Designing an antibody against small nuclear ribonucleoprotein F

How does an antibody grip a surface where greasy side chains, charged groups and exposed strand backbone lie side by side? That is the problem posed by this site on the eukaryotic small nuclear ribonucleoprotein F. Covering nonpolar surface is generally favorable, but polar groups that lose their water need new partners.

The structures here are computed, and each outcome reflects a model's judgment of the predicted interface rather than a measurement.

Target sequence: MSSLPLNPKPFLNGLTGKPVMVKLKWGMEYKGYLVSVDGYMNMQLANTEEYIDGALSGHLGEVLIRCNNVLYIRGVEEEEEDGEMRE

Starting antibody Fv: VH: QVQLVQSGAEVKKPGSSVKVSCKASGYTFDNYAISWVRQAPGQGLEYLGIIYLIIDEANYNEKFKGRVTITADKSTSTAYMELSSLRSEDTAVYYCARHSSLLVIIVKDELVWGQGTMVTVSS VL: DVVMTQSPLSLPVTLGQPASISCRSSQSLADSLGFTFLYWFQQRPGQSPRRLIYKVSNRDSGVPDRFSGSGSGTDFTLKISRVEAEDVGVYYCMQDDEGTWTFGQGTKLEIK

Structure prediction before any mutation:
Amino acid sequence: MSSLPLNPKPFLNGLTGKPVMVKLKWGMEYKGYLVSVDGYMNMQLANTEEYIDGALSGHLGEVLIRCNNVLYIRGVEEEEEDGEMRE
Amino acid sequence: QVQLVQSGAEVKKPGSSVKVSCKASGYTFDNYAISWVRQAPGQGLEYLGIIYLIIDEANYNEKFKGRVTITADKSTSTAYMELSSLRSEDTAVYYCARHSSLLVIIVKDELVWGQGTMVTVSS
Amino acid sequence: DVVMTQSPLSLPVTLGQPASISCRSSQSLADSLGFTFLYWFQQRPGQSPRRLIYKVSNRDSGVPDRFSGSGSGTDFTLKISRVEAEDVGVYYCMQDDEGTWTFGQGTKLEIK
Repeated sequence: MSSLPLNPKPFLNGLTGKPVMVKLKWGMEYKGYLVSVDGYMNMQLANTEEYIDGALSGHLGEVLIRCNNVLYIRGVEEEEEDGEMRE
Repeated sequence: QVQLVQSGAEVKKPGSSVKVSCKASGYTFDNYAISWVRQAPGQGLEYLGIIYLIIDEANYNEKFKGRVTITADKSTSTAYMELSSLRSEDTAVYYCARHSSLLVIIVKDELVWGQGTMVTVSS
Repeated sequence: DVVMTQSPLSLPVTLGQPASISCRSSQSLADSLGFTFLYWFQQRPGQSPRRLIYKVSNRDSGVPDRFSGSGSGTDFTLKISRVEAEDVGVYYCMQDDEGTWTFGQGTKLEIK
């Protein structure tokens, strides 16, 4: 069973367009910009980075994350864009 | 460089089983999924199933459920597809393919194919 | 289960002329976020399949711009604006539903 909060929709709407960190049940984390969320809390992220055991393991670009795989999601501080890399 | 190298051609009798291997290199094996597809001579492509290595879980095309088993050995970075109770219509080239992601759907997925394994089922 | 139906199954074309291949799914392929994981593959004689188009209309790397994909819902089309000799082969549409793949029957393109 996903541990996604029962009332996450207003929180997620407030994060749209902003950087987030999504942790999956299996421990990997995905940092990217929250592009959209559907009524079932499935999420679309852009410029997504994968972290395994806290270390950057890859750049995935655009991803879709099914809500049933999510342990939690949080906002992250937006970083400067002067180091932006191509996807 | 990402590579999938499959085991060699096999000739089998009806009623027997075949186990095709798919050895991966050039990437972290455990973080990706491996799919299996076949193509009978002169026929189209047919999906057999997939294994998600990080959770060690397989999903099968319903047509083959009960006859196909997909497994992996993480220590050798090798996936396996075993098809049992072989019939002549199982004669085909069997391919493995690597998906570029785990349980997260990457919109532009990198797809890498093995070279194919011919399995011939004949009397 | 989704069924993918291609037409025509055989497509003889004169060099330099356009070609069009239709793919119809038995149910809508759009997901709840508006994405459609519909793909087109080319298989030249004796070769493994090559992906041409991902997500309905996006050309894969190295695919000539004479190839284009379009469609939505249940109806999808692959077009070749000017057929060249190297385009001979079988074309498949495919739906990817979280790793479960469903292929159409294939369309054999031939130069007449």

HC and LC mark residues of the binder's heavy and light chains, and residues without a prefix belong to the target. Numbering is sequential along each chain. Each mutant is made from and compared with the current lead, initially the starting design.

1. Is the HC V107->W version a better binder than the starting design? Result: No, it is predicted to be a poorer binder. In CDR-H3, HC V107 makes a backbone-to-backbone hydrogen bond with E62 and rests against that residue. The tryptophan mutant cannot be placed reliably, so its contacts are unknown, although the large ring may simply be too bulky here. Valine stays.

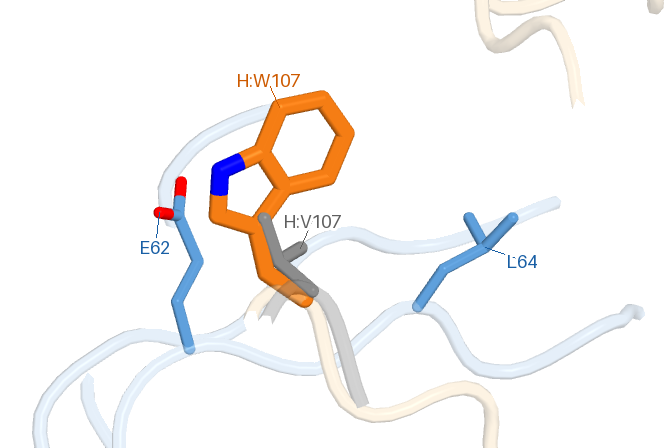
HC V107->W beside target E62 and L64, with the old side chain gray, the new one orange and target residues blue. These views use one predicted model apiece and draw its polar contacts as dashes; some don't hold up in repeat predictions, and the text doesn't count them.

2. Suppose someone swaps in HC I106->V + LC T100->I. Would that be an upgrade for binding? Result: Yes, a large predicted upgrade. The shorter side chain at HC 106 in CDR-H3 still touches L60, while LC 100 in CDR-L3 has no consistent target contact before or after. Elsewhere, HC S101 gains a hydrogen bond to E50, LC L33 reaches S36, and HC L102 replaces HC I54 against M28. The loops may settle differently, but neither swap can be credited alone. Both carry forward.

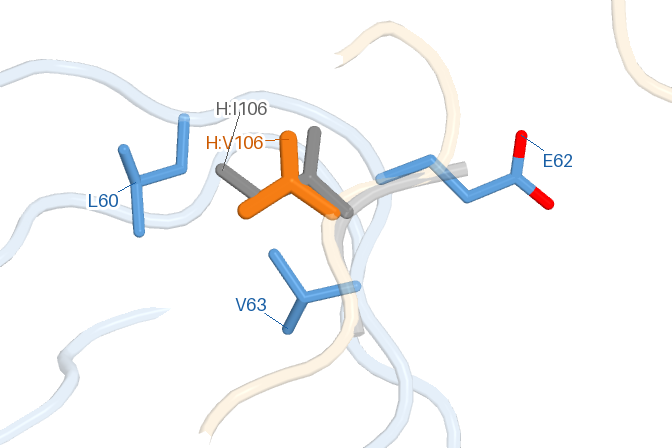
HC I106->V with target L60, E62 and V63.

3. Does the LC S32->L mutant improve binding to the target? Result: Yes, it is a predicted improvement. In CDR-L1, serine touches and hydrogen-bonds to D38, whereas leucine lies against N42, L64 and R66. HC L103 gains a backbone hydrogen bond to N69, HC V107 reaches L64, and HC I54 returns to M28. Meanwhile, HC N31 loses its packing with I52, HC S101 its bond to E50, and HC L102 its contact with M28. Burying more nonpolar surface plausibly outweighs these losses. This becomes the current lead.

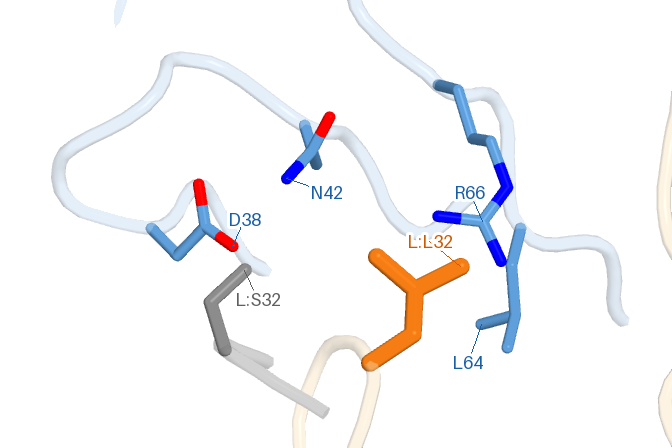
LC S32->L with target D38, N42, L64 and R66, the old binder overlaid on the new pose.

4. Is the LC F35->M version a better binder than the current lead? Result: No, it is expected to bind less well. Both side chains reach L64 from CDR-L1, so the contacts alone do not explain the drop. A rigid, flat ring may cover the leucine better than flexible methionine does. Phenylalanine stays.

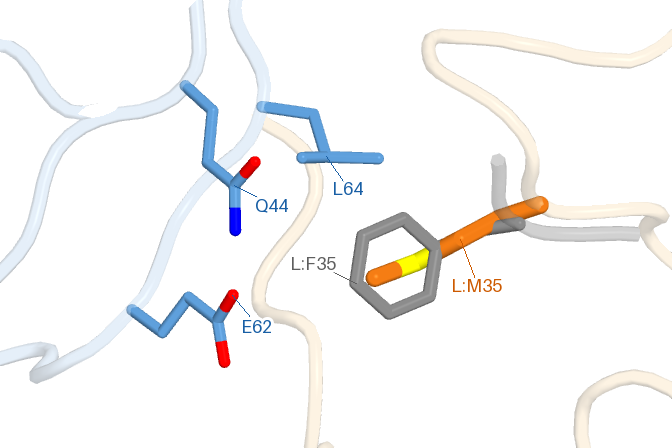
LC F35->M with target Q44, E62 and L64.

5. Would swapping in HC V107->T be an upgrade? Result: No, a large predicted downgrade. Threonine keeps valine's backbone bond and its contacts with E62 and L64, and even adds hydrogen bonds to E62. However, HC I105 loses its packing against L64. Since threonine and valine are similar in shape, polarity is the likely problem: the new bonds may not repay the cost of stripping water from the hydroxyl. The swap is dropped.

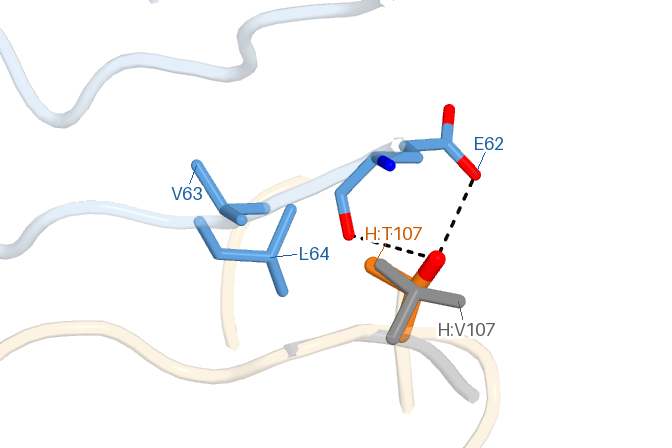
HC V107->T with target E62, V63 and L64.

6. Does HC N31->R + LC W101->K represent an improvement? Result: No, predicted binding is neither better nor worse. In CDR-H1, asparagine only grazes E50, I52 and S57, while arginine forms a salt bridge with E50 and leans on I52. LC 101 in CDR-L3 has no lasting target contact in either form. An exposed salt bridge may be worth little, or the swaps may offset each other. Neither is kept.

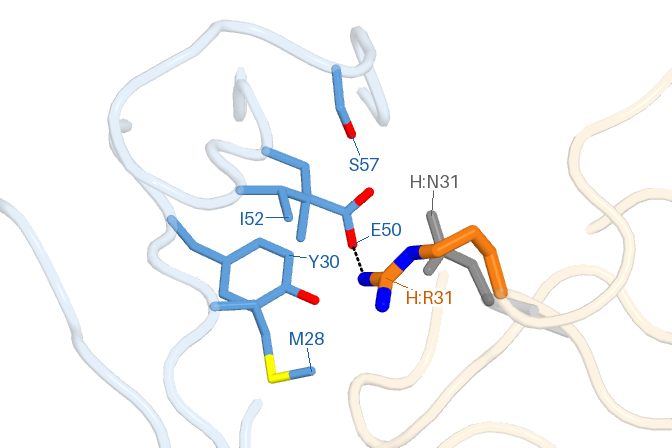
HC N31->R with target residues including E50, I52 and S57.

7. Is the HC I105->L version a better binder than the current lead? Result: No, it is modelled as a poorer binder. This CDR-H3 residue keeps its backbone hydrogen bond with L64, but leucine loses the packing that isoleucine makes there. Isoleucine branches at the beta carbon, next to the backbone, which may both favor a strand shape and hold the side chain against L64. Isoleucine stays.

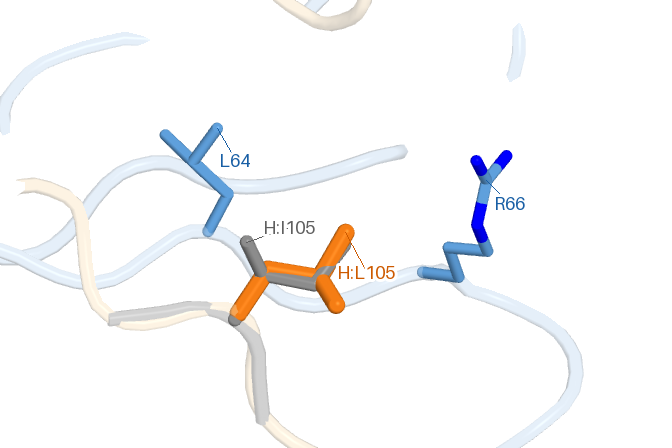
HC I105->L with target L64 and R66.

8. Suppose someone swaps in HC Y52->I. Would that be an upgrade? Result: Yes, a computed upgrade. Neither side chain at this CDR-H2 position contacts the target consistently, but HC N31 and HC I54 now both rest against the target's I52. The benefit is probably indirect, with the smaller residue perhaps letting the neighboring loops settle closer. This becomes the current lead.

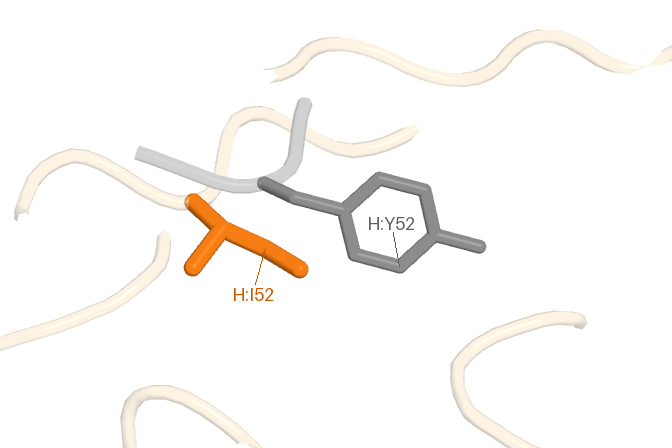
HC Y52->I, with no target residue near enough to draw.

9. Does the HC I105->V mutant improve binding? Result: No, computed binding is about the same. Valine preserves both the backbone bond and the packing with L64. Set beside the leucine mutant, this suggests that beta branching matters more here than side-chain size. The current lead keeps isoleucine.

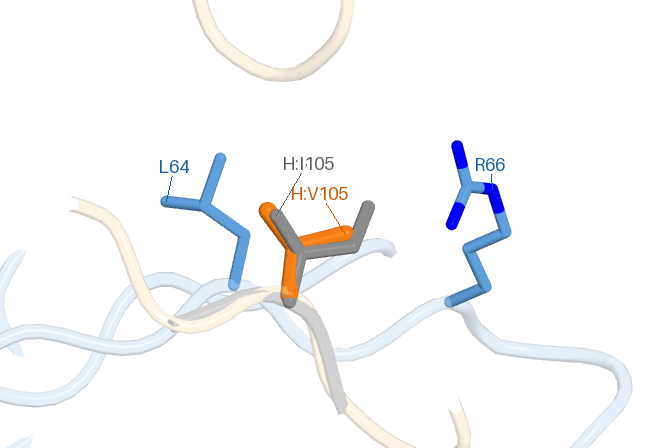
HC I105->V with target L64 and R66.

10. Is the LC E98->D version a better binder than the current lead? Result: No, they are predicted to be on par. Glutamate in CDR-L3 lies along R66 and forms a salt bridge with it. The shorter aspartate loses the packing but keeps the bridge, so the extra length appears dispensable. Glutamate stays.

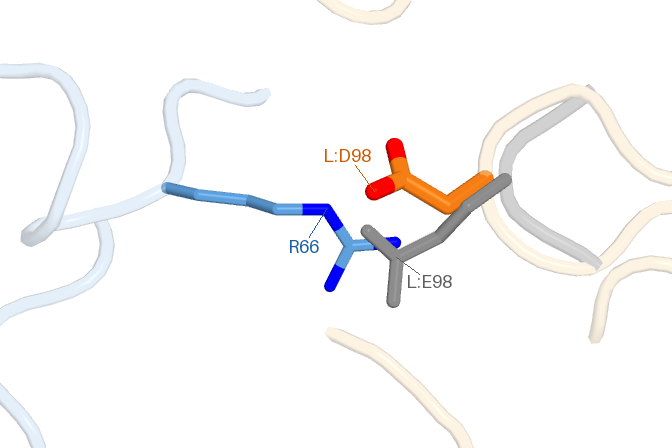
LC E98->D with target R66.

11. Would swapping in HC N31->Y be an upgrade? Result: No, the prediction is more of a wash. In the current lead, asparagine touches the target's I52 and hydrogen-bonds to S57. Tyrosine touches both but gives up the bond, and HC I54 loses contact with the target's I52. The ring's packing may just balance those losses. Asparagine stays.

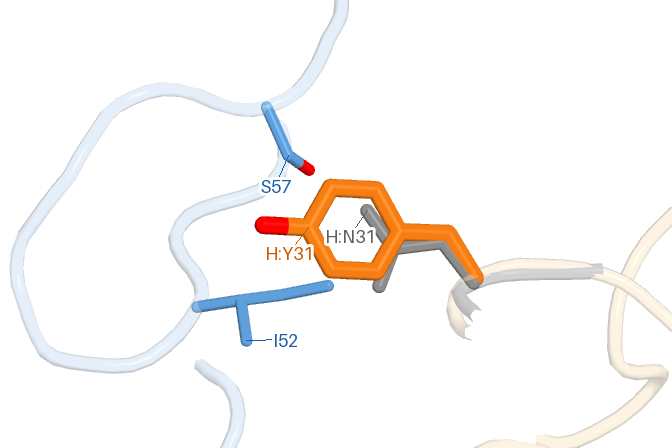
HC N31->Y with target I52 and S57.

12. Does HC V107->A represent an improvement? Result: No, a predicted regression. Alanine retains the backbone bond and contact with E62 but no longer reaches L64. Together with the tryptophan and threonine mutants, this points to a position suited to a nonpolar side chain of about valine's size. The swap is dropped.

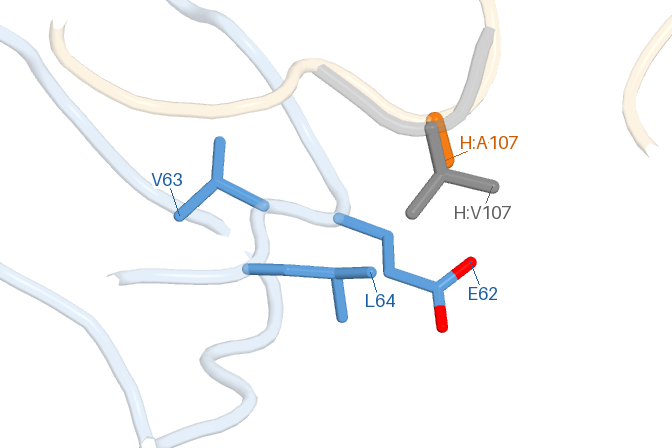
HC V107->A with target E62, V63 and L64.

13. Is the LC F35->Y version a better binder than the current lead? Result: No, they are modelled as on par. Tyrosine keeps the contact with L64 and also touches and hydrogen-bonds to E62, without evident benefit. Given the methionine outcome, the shared aromatic ring seems to be what counts. Phenylalanine stays.

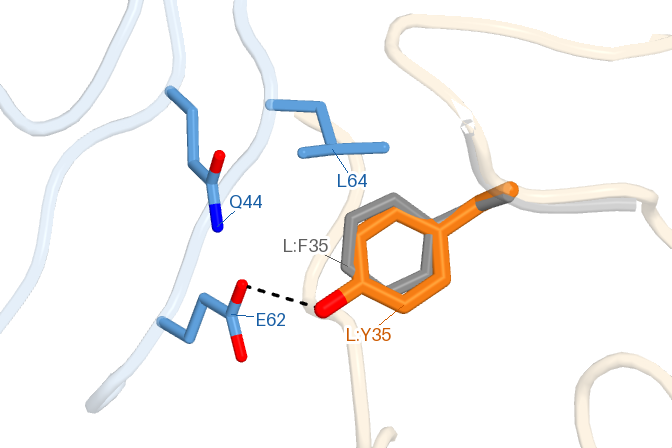
LC F35->Y with target Q44, E62 and L64.

14. Suppose someone swaps in HC L102->P. Would that be an upgrade? Result: No, it is expected to be a wash. In the current lead this CDR-H3 leucine has no persistent target contact, and proline makes none either. The loop apparently tolerates proline's restricted backbone without profiting from it. Leucine stays.

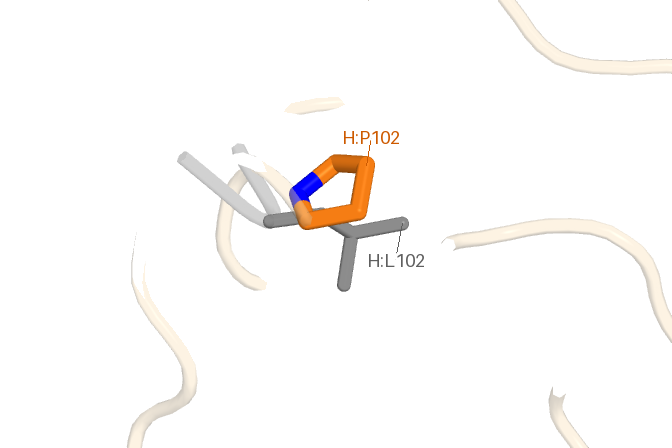
HC L102->P, with no target residue near enough to draw.

15. Does the HC V104->I mutant improve binding? Result: No, predicted binding is essentially unchanged. Valine in CDR-H3 nestles against Y30, V63 and I65, and isoleucine trades V63 for L24. Elsewhere, HC I54 loses the target's I52, and LC E98 loses its salt bridge with R66. This hydrophobic patch seems to accept either side chain. Valine stays.

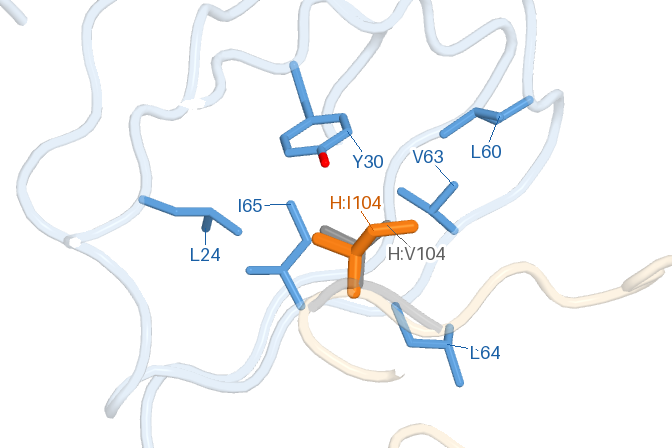
HC V104->I with target residues including L24, Y30, V63 and I65.

The best design overall is mutant 8, which carries HC Y52->I + HC I106->V + LC S32->L + LC T100->I. It is predicted to bind far better than the starting design, and its interface is modelled with confidence.

Final sequence: VH: QVQLVQSGAEVKKPGSSVKVSCKASGYTFDNYAISWVRQAPGQGLEYLGIIILIIDEANYNEKFKGRVTITADKSTSTAYMELSSLRSEDTAVYYCARHSSLLVIVVKDELVWGQGTMVTVSS VL: DVVMTQSPLSLPVTLGQPASISCRSSQSLADLLGFTFLYWFQQRPGQSPRRLIYKVSNRDSGVPDRFSGSGSGTDFTLKISRVEAEDVGVYYCMQDDEGIWTFGQGTKLEIK

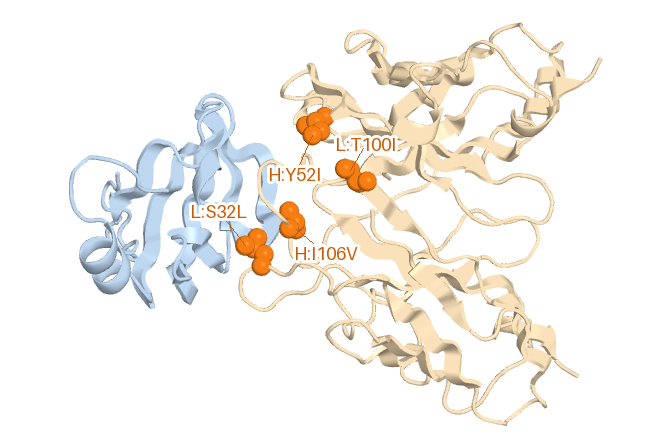
The whole final complex, with the target pale blue, the binder pale orange and side chains that differ from the start as orange spheres.

What does this target want from a binder? The predictions favor a CDR-H3 that pairs its backbone with E62 and L64 while presenting compact, nonpolar, beta-branched side chains. That means valine at HC 107 and either valine or isoleucine at HC 104 and HC 105. Alongside them, HC V106 covers L60, and HC I54, HC I55 and HC L103 cover the W26 and M28 patch.

On the light chain, the predictions favor a hydrophobic cluster around L64, with leucine at LC 32 and an aromatic ring at LC 35 joining LC L33 and LC F37. Either acidic residue at LC 98 can pair with R66. Away from direct contact, isoleucine is preferred to tyrosine at HC 52, while the benefit of HC V106 and LC I100 is predicted only as a pair.

The predictions argue against a bulky, tiny or polar residue at HC 107, leucine at HC 105 and methionine at LC 35. Added hydrogen bonds and salt bridges bring no dependable predicted gain here, so close nonpolar fit is the better guide.